A binder for this site had to cover a helical surface where greasy side chains of methionine, leucine, valine and tyrosine lay among polar and positively charged ones. Covering the former can release water favorably, while burying the latter without a partner carries a cost. The target was a DUF4287 domain-containing protein from unclassified Candidatus Cloacimonadota, possibly just one domain of it, and the binder was an antibody Fv.

Target sequence: MAKNRIEKATESMIKNLQENTGKSMEEWITILNEQALLRTSDKVNFLKVQHSLGHGYAGLIVYQAKLASAGTEESPEELVTKQFIGKENLKPIYDKILEAVLKFGDDVEIAPRNSYVSLRRNVQFAMLTPATKIRFDIALKLKDVVPDEILEAMPNPGMCTHRISLKTEEDITDQVISWIKAAYERA

Starting design: VH: QVQLVQSGGGVVQPRRSLRLSCAASGFTFSSFDMHWVRQAPGKGLEWVAVIDMFFGSKYYADSVKGRFTVSRDNSKNTLYLQMNSLRAEDTSVYYCARVNLNLPGAPPNSEPFDTWGQGTLVTVSS VL: QPVLTQPPSASGSPGQRVTISCSGSSSNIGVFAVNWYQQLPGTAPKLLIYSNNNRASGVPDRFSGSKSGTSASLAISGLQSEDEAVYYCAALDLGSSNDIVFGGGTKLTVL

Computed backbone of the complex, before any changes:
């Protein structure tokens, strides 16, 4: 109720802002974020002083910027970078897996999360995780597939059923790529 | 109808405190910045304070900083002004006012008070 | 002293046109829009003109506003006895801690 009315009033303000300034809310958020200000009051004052906005519209921009950052992850590149802090030796494994997976088809979606990277087609078919400082894990959705020397069954299967663990780039064999492709083809 | 109904004024001695109330109806109170504006007897309008709708951030005229506190209770649709350390020069009619940023054709560099309370007299006896 | 300067009084006869000036600076009217308020005797102020030249709801079209540079003007044509009031201009101001600043008010007398 109150949130719906705030959302409705905010939509009108966003339209008015664009019409009267020639800049979209997204452009305003970019302008604000380039300042790298920490305090809400500093952000509001910047918009008022440097861009001649009133209290309410400056507050709207700061509020919308906060909503945009609070409900979303950092950029895909930033999310990946954070996962490999202290695990930089594993990054070449990730890069090589990604290069191979992107060749499977133009319908592959790379979806970084806070602690893993989701590989998706119609549904998720793999999860890439720098699991420890020395181990890179590939979790695969391969229901009813018999494990082998490299393809381990997960003890408590969830969305993914099997796991491949790698320590170096040299561990990325044709068989590893074939298992990932099998999961992709079943998605 | 949009309405602001004020209460809480009166006569008070210097250095004492008083709290003003402004009850809102006919609109979604939480969606608007709210202000206090005062008018000394026979004088013009003077802006006093604002509390914003997004963060509850508070801003004050220099003449009242450190002595006055604006607040709002969105669950009661009520705006407040706590006035401490009152001085003779605080004697005024105090108005609460709503800023409406959705008026047709309003550019974002304006803060129009489209609705005012009826005013509450505060007299600080010398 | 008010930050915005208005004449303290103005007068006109019924049917005439009167203008009320409001002088500011580059820190207020030069960058922010001007609002005008009408205060009838014994009542709260009422929004008359917002954002330089837009009439508030219910305001007759004989009221008009304009802004040029650091000055604003309120014009009232076809003057009527009920227009007798005090008129205030207002704007945001960069020179104060996020203040809205007012003119000193112009008392309009209808003769």
């Amino acid at each position: 109720m109150a949130k719906n009315r705030i959302e409705k009033a905010t939509e009108s303000m966003i339209k008015n802002l664009q019409e009267n300034t020639g800049k979209s809310m997204e452009e305003w958020i970019t302008i604000l974020n380039e300042q790298a200000l920490l305090r809400t009051s500093d952000k509001v004052n910047f918009l008022k002083v440097q861009h001649s906005l009133g209290h309410g519209y400056a507050g709207l921009i700061v509020y919308q910027a906060k909503l945009a950052s609070a409900g979303t992850e950092e950029s895909p590149e930033e999310l990946v970078t954070k996962q490999f802090i202290g695990k930089e030796n594993l990054k070449p494994i990730y890069d090589k897996i990604l290069e191979a997976v992107l060749k499977f088809g133009d319908d592959v979606e790379i979806a970084p999360r806070n602690s893993y990277v989701s590989l998706r087609r119609n549904v998720q078919f793999a999860m890439l995780t720098p699991a420890t400082k020395i181990r890179f894990d590939i979790a695969l959705k391969l229901k009813d597939v018999v494990p082998d020397e490299i393809l381990e069954a997960m003890p408590n299967p969830g969305m993914c059923t099997h796991r491949i663990s790698l320590k170096t780039e040299e561990d990325i064999t044709d068989q590893v790529i074939s298992w990932i492709k099998a999961a992709y083809e079943r998605a | 109808q949009v309405q602001l109904v004020q209460s809480g004024g009166g006569v008070v001695q210097p250095r004492r405190s008083l709290r003003l109330s402004c009850a809102a109806s006919g609109f979604t109170f939480s969606s608007f910045d709210m202000h206090w504006v005062r008018q000394a007897p026979g004088k013009g309008l003077e802006w006093v304070a604002v509390i914003d709708m997004f963060f509850g951030s508070k801003y004050y005229a220099d003449s009242v900083k450190g002595r006055f506190t604006v607040s709002r209770d969105n669950s009661k649709n009520t705006l407040y002004l706590q006035m401490n350390s009152l001085r003779a020069e605080d004697t005024s009619v105090y108005y609460c006012a709503r800023v409406n940023l959705n008026l047709p054709g309003a550019p974002p560099n304006s803060e129009p008070f489209d609705t005012w309370g009826q005013g509450t007299l505060v007299t600080v006896s010398s | 002293q008010p930050v915005l300067t208005q004449p303290p009084s103005a007068s006109g006869s019924p049917g005439q046109r009167v203008t009320i000036s409001c002088s500011g600076s580059s820190s207020n009217i030069g960058v922010f829009a001007v609002n005008w308020y009408q205060q009838l005797p014994g009542t709260a102020p009422k929004l008359l003109i917002y954002s330089n030249n837009n009439r508030a709801s219910g305001v007759p079209d004989r009221f008009s506003g304009s802004k040029s540079g650091t000055s604003a003007s309120l014009a009232i044509s076809g003057l009527q006895s009920e227009d007798e009031a005090v008129y205030y201009c207002a704007a945001l101001d960069l020179g104060s801690s996020n203040d809205i600043v007012f003119g000193g008010g112009t008392k309009l007398t209808v003769l």

Every structure and binding effect described here was calculated, and none was observed in an experiment. At each step a script made one mutation in the parent, meaning the best design so far, and the result was compared with that parent. Numbering runs sequentially along each chain rather than by an antibody scheme. Binder residues are marked VH or VL, and unmarked residues belong to the target.

## Step 1: VH L101P

VH Leu101, in CDR-H3, lay against Met13, Gly56 and Tyr57, and its backbone made a hydrogen bond to Tyr57. With proline in its place, predicted affinity was about the same, so the parent stayed. The ring lost Gly56 but kept Met13, Tyr57 and the hydrogen bond, which suggested that a compact nonpolar residue could do most of the job.

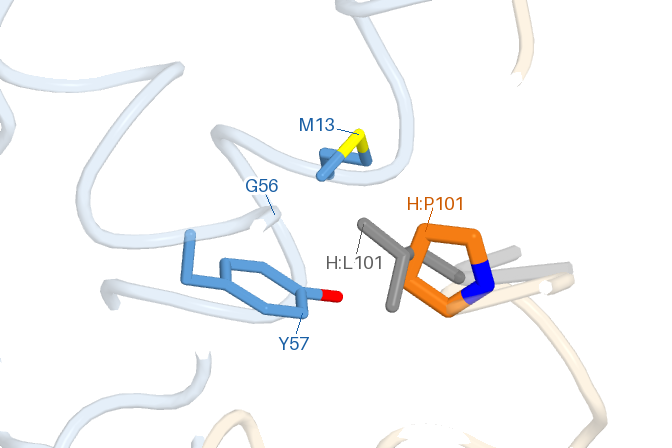
VH L101P beside Met13, Gly56 and Tyr57, with the old side chain in gray, the new one in orange and target residues in blue. In every panel, a dashed line is a polar contact in that particular model; the text follows the consensus of the predictions, so the two can differ.

## Step 2: VH S31V

In CDR-H1, VH Ser31 only grazed Arg5 and Ile6. The valine variant was predicted to bind more tightly and became the parent. VH Val31 settled against Arg5, Ile6 and Ala9, although VH Met53 lost its contact with Met13. Two methyl groups probably suited this stretch of helix, including the hydrocarbon stem of the arginine, better than a small hydroxyl had.

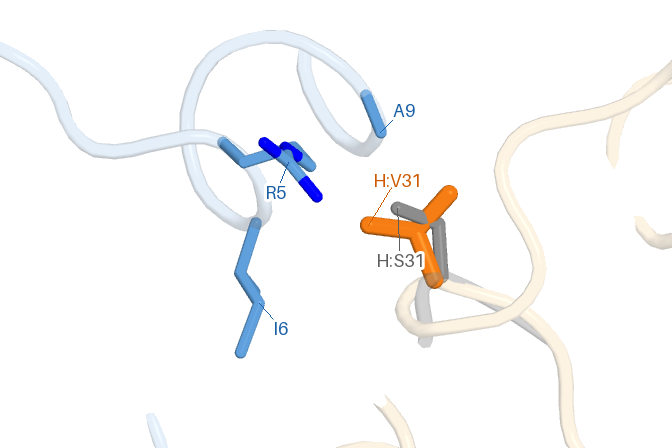
VH S31V with the target's Arg5, Ile6 and Ala9.

## Step 3: VH F55T

VH Phe55 of CDR-H2 spanned Thr40, Val62, Tyr63 and Lys66. Changing it to threonine was disfavored by the calculation, and the mutation was dropped. Threonine reached only Thr40 and Val62. Elsewhere, VH Phe54 picked up Met13 and VH Val31 let go of Arg5. The short, partly polar side chain was likely too small to cover the surface out to Tyr63.

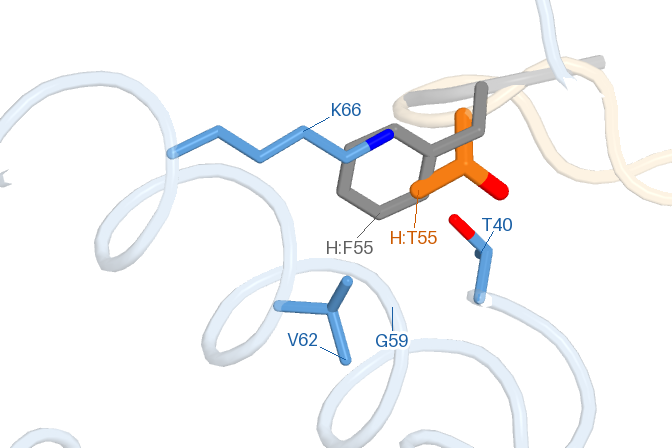
VH F55T near Thr40, Gly59, Val62 and Lys66, with the old binder laid onto the new pose.

## Step 4: VH N102D

VH Asn102, in CDR-H3, formed a hydrogen bond with Ser12. Aspartate there was expected to hurt badly, and the parent was kept. The antibody adopted a different pose, in which VH Asp102 touched Arg39 and Thr40 and hydrogen-bonded to both the side chain and backbone of Thr40. Trading a neutral amide for a charge that cannot donate hydrogen bonds may have unsettled the original arrangement, though the shift made a single cause hard to identify.

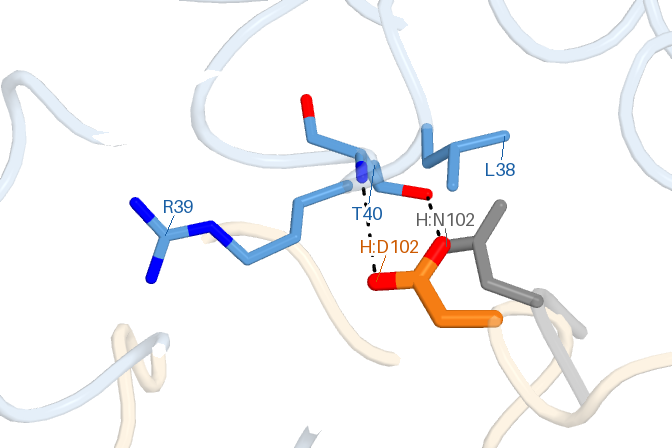
VH N102D near Leu38, Arg39 and Thr40, with the old binder laid onto the new pose.

## Step 5: VL D99I

VL Asp99, in CDR-L3, had no lasting contact with the target. Isoleucine raised the predicted affinity, and this design took over as parent. VL Ile99 rested on His55, while VL Leu94 gained Lys48 and the backbone of VH Ala106 formed a hydrogen bond to Asn16. The benefit could have come from new packing, from removing a charge with no target partner, or from those adjustments elsewhere.

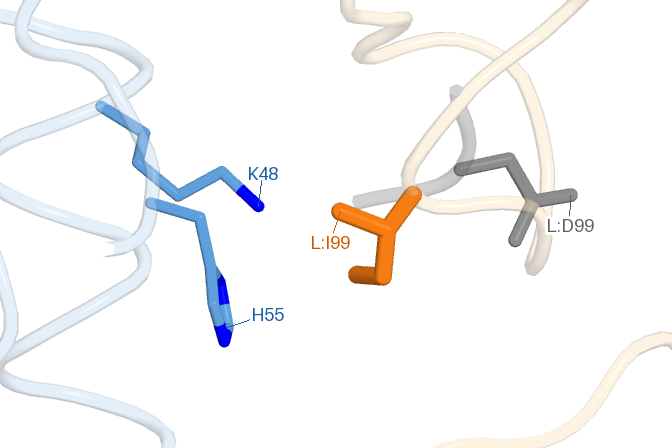
VL D99I with the target's Lys48 and His55.

## Step 6: VH F55M

In this parent, VH Phe55 touched Thr40, Val62 and Tyr63. The calculation had no real preference between it and methionine, so phenylalanine remained. VH Met55 held Val62 and Tyr63, VH Asp52 gained a hydrogen bond to His55, and VH Met53 returned to Met13. Unlike threonine, methionine reached Tyr63, hinting that length and nonpolar character mattered more than an aromatic ring.

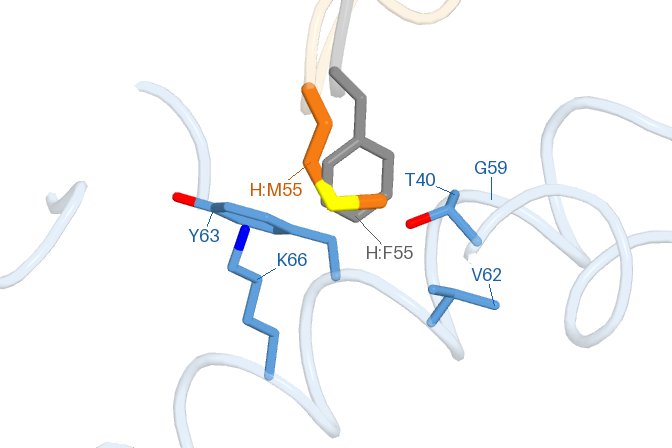
VH F55M among Thr40, Gly59, Val62, Tyr63 and Lys66.

## Step 7: VL L94H

VL Leu94 of CDR-L3 leaned on Lys48 and Val49. A histidine there was expected neither to help nor to hurt, and it was not carried forward. It kept Val49 and lost Lys48, so leucine's contact with the lysine seemed to be worth little.

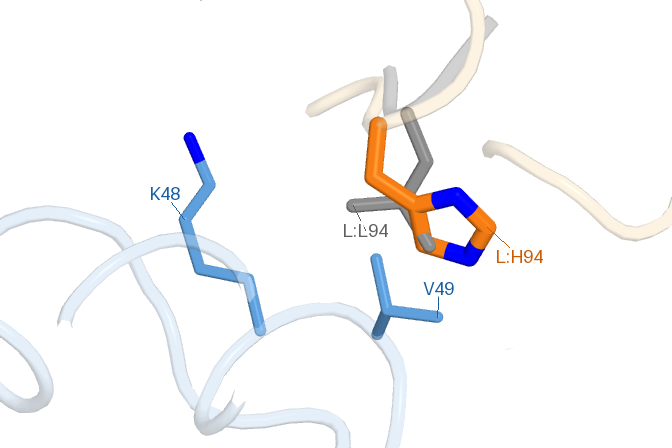
VL L94H next to Lys48 and Val49, with the old binder laid onto the new pose.

## Step 8: VH L101D

This step put aspartate in place of VH Leu101, which still contacted Met13, Gly56 and Tyr57. The variant was predicted to bind much more weakly and was discarded. VH Asp101 kept Met13, Tyr57 and the backbone hydrogen bond, while at His55, VL Ile99 lost its contact and VH Asp52 gained a hydrogen bond. Proline had kept the same neighbors without penalty, so the likely problem was stripping water from a carboxylate against a largely nonpolar patch.

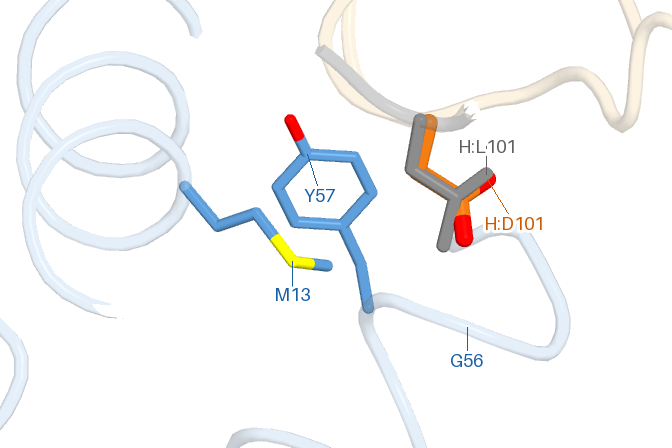
VH L101D beside Met13, Gly56 and Tyr57, with the old binder laid onto the new pose.

## Step 9: VH F54L

VH Phe54, in CDR-H2, bridged two helical segments, touching Ile6 and Thr10 on one and Gly59, Leu60 and Tyr63 on the other. Predicted affinity was lower with leucine, so the parent stood. VH Leu54 held only Leu60 and Tyr63, leaving Gly59 to VH Phe55. A shorter, branched side chain may have been unable to lie close to the helix at the glycine.

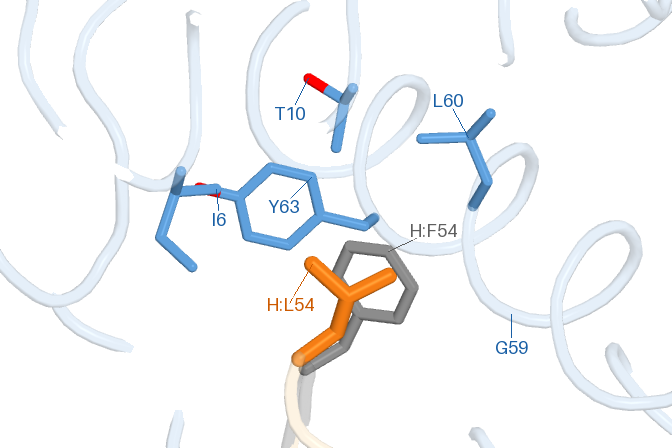
VH F54L among Ile6, Thr10, Gly59, Leu60 and Tyr63, with the old binder laid onto the new pose.

## Step 10: VH P107K

VH Pro107, in CDR-H3, just brushed Asn20. The calculation favored lysine, and the mutation joined the parent. Yet VH Lys107 made only glancing contact with Asn20 and Tyr57, VH Leu101 lost its backbone hydrogen bond to Tyr57, and VH Pro108 lost Leu17. These contacts did not explain the gain. Releasing the proline's constraint on the loop was one possibility.

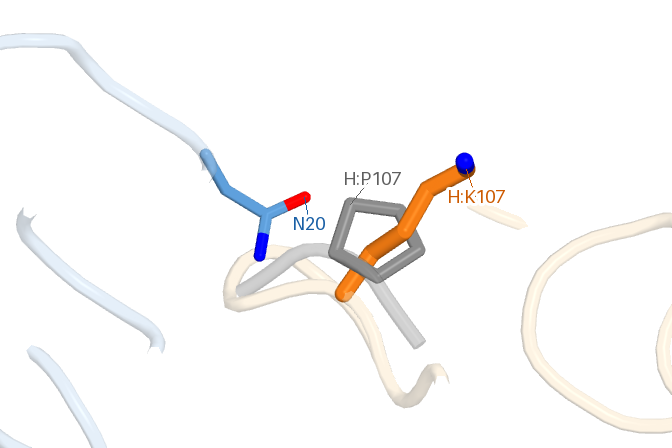
VH P107K with the target's Asn20.

## Step 11: VH L101Y

Tyrosine was tried next at VH Leu101, whose neighbors remained Met13, Gly56 and Tyr57. Predicted binding hardly moved, and leucine stayed. VH Tyr101 touched all three and added a hydrogen bond to the Gly56 backbone, which perhaps only repaid the cost of taking a polar group out of water. The position appeared to accept uncharged residues of quite different sizes.

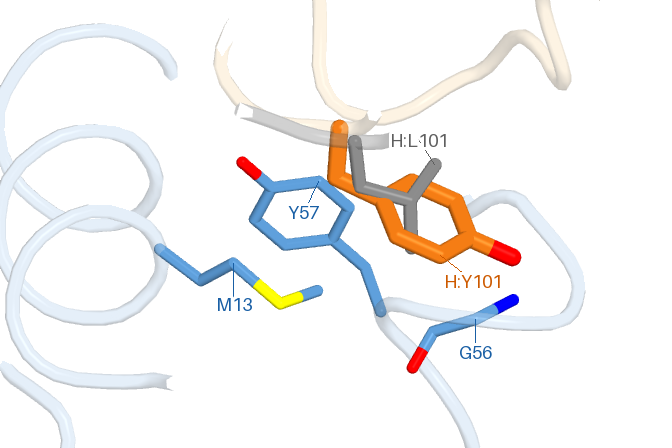
VH L101Y against Met13, Gly56 and Tyr57.

## Step 12: VH T28S

VH Thr28 of CDR-H1 rested against Arg5. The serine variant was predicted to bind about as well as the parent, which was retained. Without the methyl group, the side chain only skimmed Arg5, suggesting that this contact contributed little.

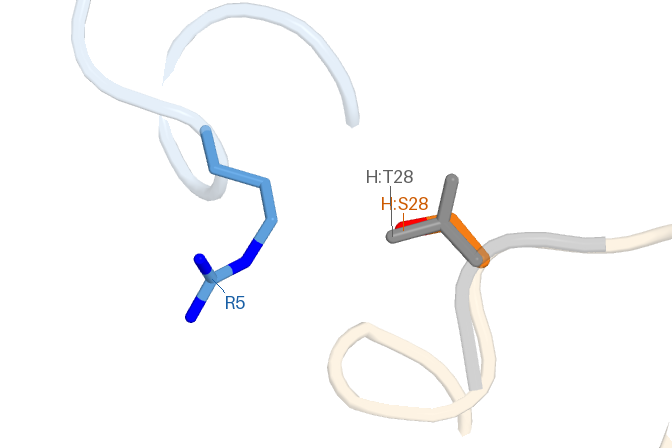
VH T28S beside the target's Arg5.

## Step 13: VH T28Y

The same VH Thr28, with Arg5 as its only partner, was changed to tyrosine. Predicted affinity was essentially unchanged, and threonine was kept. The ring found no stable contact with the target. Since both a smaller and a larger residue could give up the packing on Arg5, the position was probably peripheral.

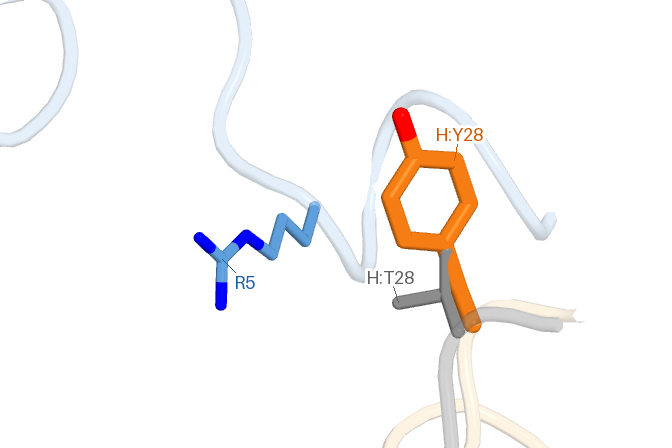
VH T28Y and the target's Arg5.

## Step 14: VL F32N

VL Phe32, in CDR-L1, covered Ser52 in a target loop. Its replacement by asparagine was expected to hurt and was not adopted. VL Asn32 scarcely reached Ser52, and VH Val31 lost Arg5. VH Met53 regained Met13, and the backbones of VH Leu101 and VH Ala106 hydrogen-bonded to Tyr57 and Asn20 respectively. Those gains apparently could not make up for losing a broad ring over the loop.

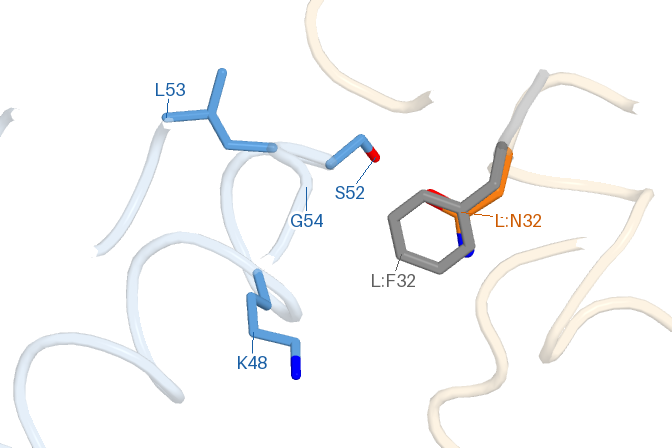
VL F32N near Lys48, Ser52, Leu53 and Gly54.

## Step 15: VL L94M

Methionine replaced VL Leu94, still in contact with Lys48 and Val49. The calculation rated the two designs about equally, leaving the parent in place. VL Met94 touched only Val49, but VL Phe32 moved onto Lys48 and the backbone of VL Asp93 hydrogen-bonded to that lysine. These neighbors may have supplied whatever was lost.

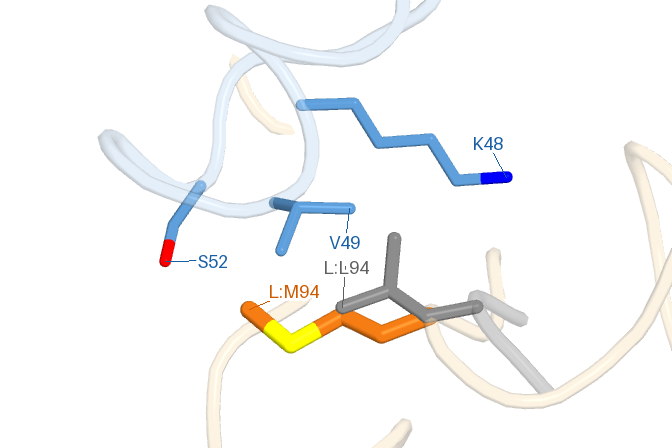
VL L94M with Lys48, Val49 and Ser52.

## Step 16: VL L94S

Here VL Leu94, the partner of Lys48 and Val49, was cut down to serine. Predicted affinity stayed level, and leucine remained. VL Ser94 still met Val49, VL Phe32 picked up Lys48 and VH Pro108 regained Leu17, while VL Leu92 lost Gly54. With histidine, methionine and serine all tolerated, the position seemed to have little need for a particular side chain.

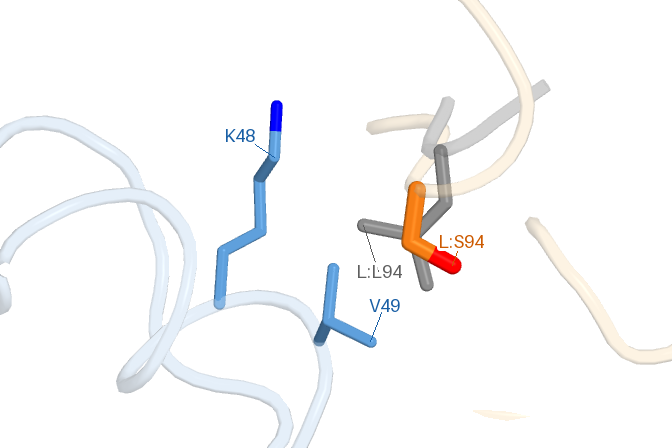
VL L94S next to Lys48 and Val49.

## Step 17: VH F54M

VH Phe54, in contact with Ile6, Thr10, Gly59, Leu60 and Tyr63, was exchanged for methionine. No appreciable change in binding was predicted, and the parent was kept. VH Met54 lost Ile6 and Thr10 but held Gly59, Leu60 and Tyr63, and VH Phe55 also touched Gly59. Leucine had lost Ile6 and Thr10 too, so methionine's advantage over it may have been an unbranched chain that still reached Gly59.

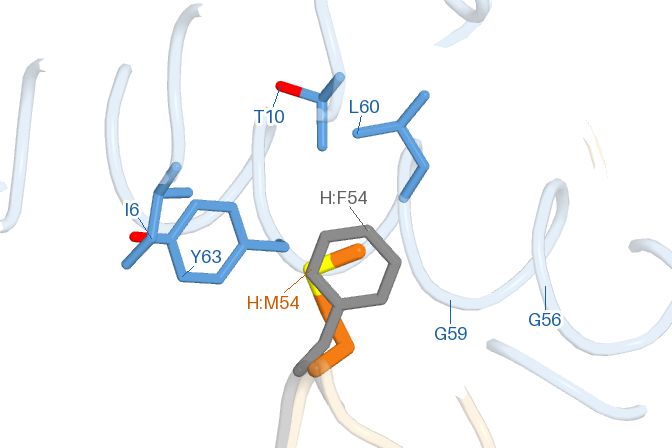
VH F54M among Ile6, Thr10, Gly56, Gly59, Leu60 and Tyr63.

## The resulting design

The best design was the parent established at step 10, carrying VH S31V, VL D99I and VH P107K. Its predicted affinity was far higher than that of the starting design, and its interface was modelled with confidence.

Final design: VH: QVQLVQSGGGVVQPRRSLRLSCAASGFTFSVFDMHWVRQAPGKGLEWVAVIDMFFGSKYYADSVKGRFTVSRDNSKNTLYLQMNSLRAEDTSVYYCARVNLNLPGAKPNSEPFDTWGQGTLVTVSS VL: QPVLTQPPSASGSPGQRVTISCSGSSSNIGVFAVNWYQQLPGTAPKLLIYSNNNRASGVPDRFSGSKSGTSASLAISGLQSEDEAVYYCAALDLGSSNIIVFGGGTKLTVL

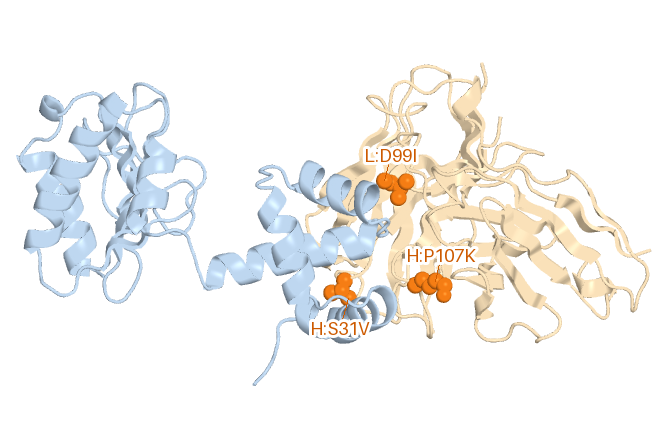
The whole final complex, with the target in pale blue, the binder in pale orange and the side chains that differ from the start as orange spheres.

## What this target wanted from a binder

The predictions favored nonpolar coverage of the helices. VH positions 54 and 55 did best with phenylalanine or methionine over the surface formed by Gly59, Leu60, Val62 and Tyr63. Valine at VH 31 suited Arg5, Ile6 and Ala9, and VH 101 accepted leucine, proline or tyrosine against Met13 and Tyr57. VL Phe32 was preferred to asparagine over Ser52.

Polar contacts completed the modelled interface. VH Asn102 hydrogen-bonded to Ser12, VH Pro108 made a backbone hydrogen bond with Gly54, and VH Glu111 bonded to the backbone of His55 and Gly56, though the last two binder positions were never varied. Isoleucine at VL 99 and lysine at VH 107 were also favored, but neither was among the final model's firm contacts, so the reasons remained uncertain. VH 28 and VL 94 tolerated every substitution tried.

The calculations argued against the shorter leucine at VH 54, threonine at VH 55 and asparagine at VL 32. Most strongly, they argued against aspartate at VH 101 or VH 102, where uncharged side chains were predicted to bind far more tightly.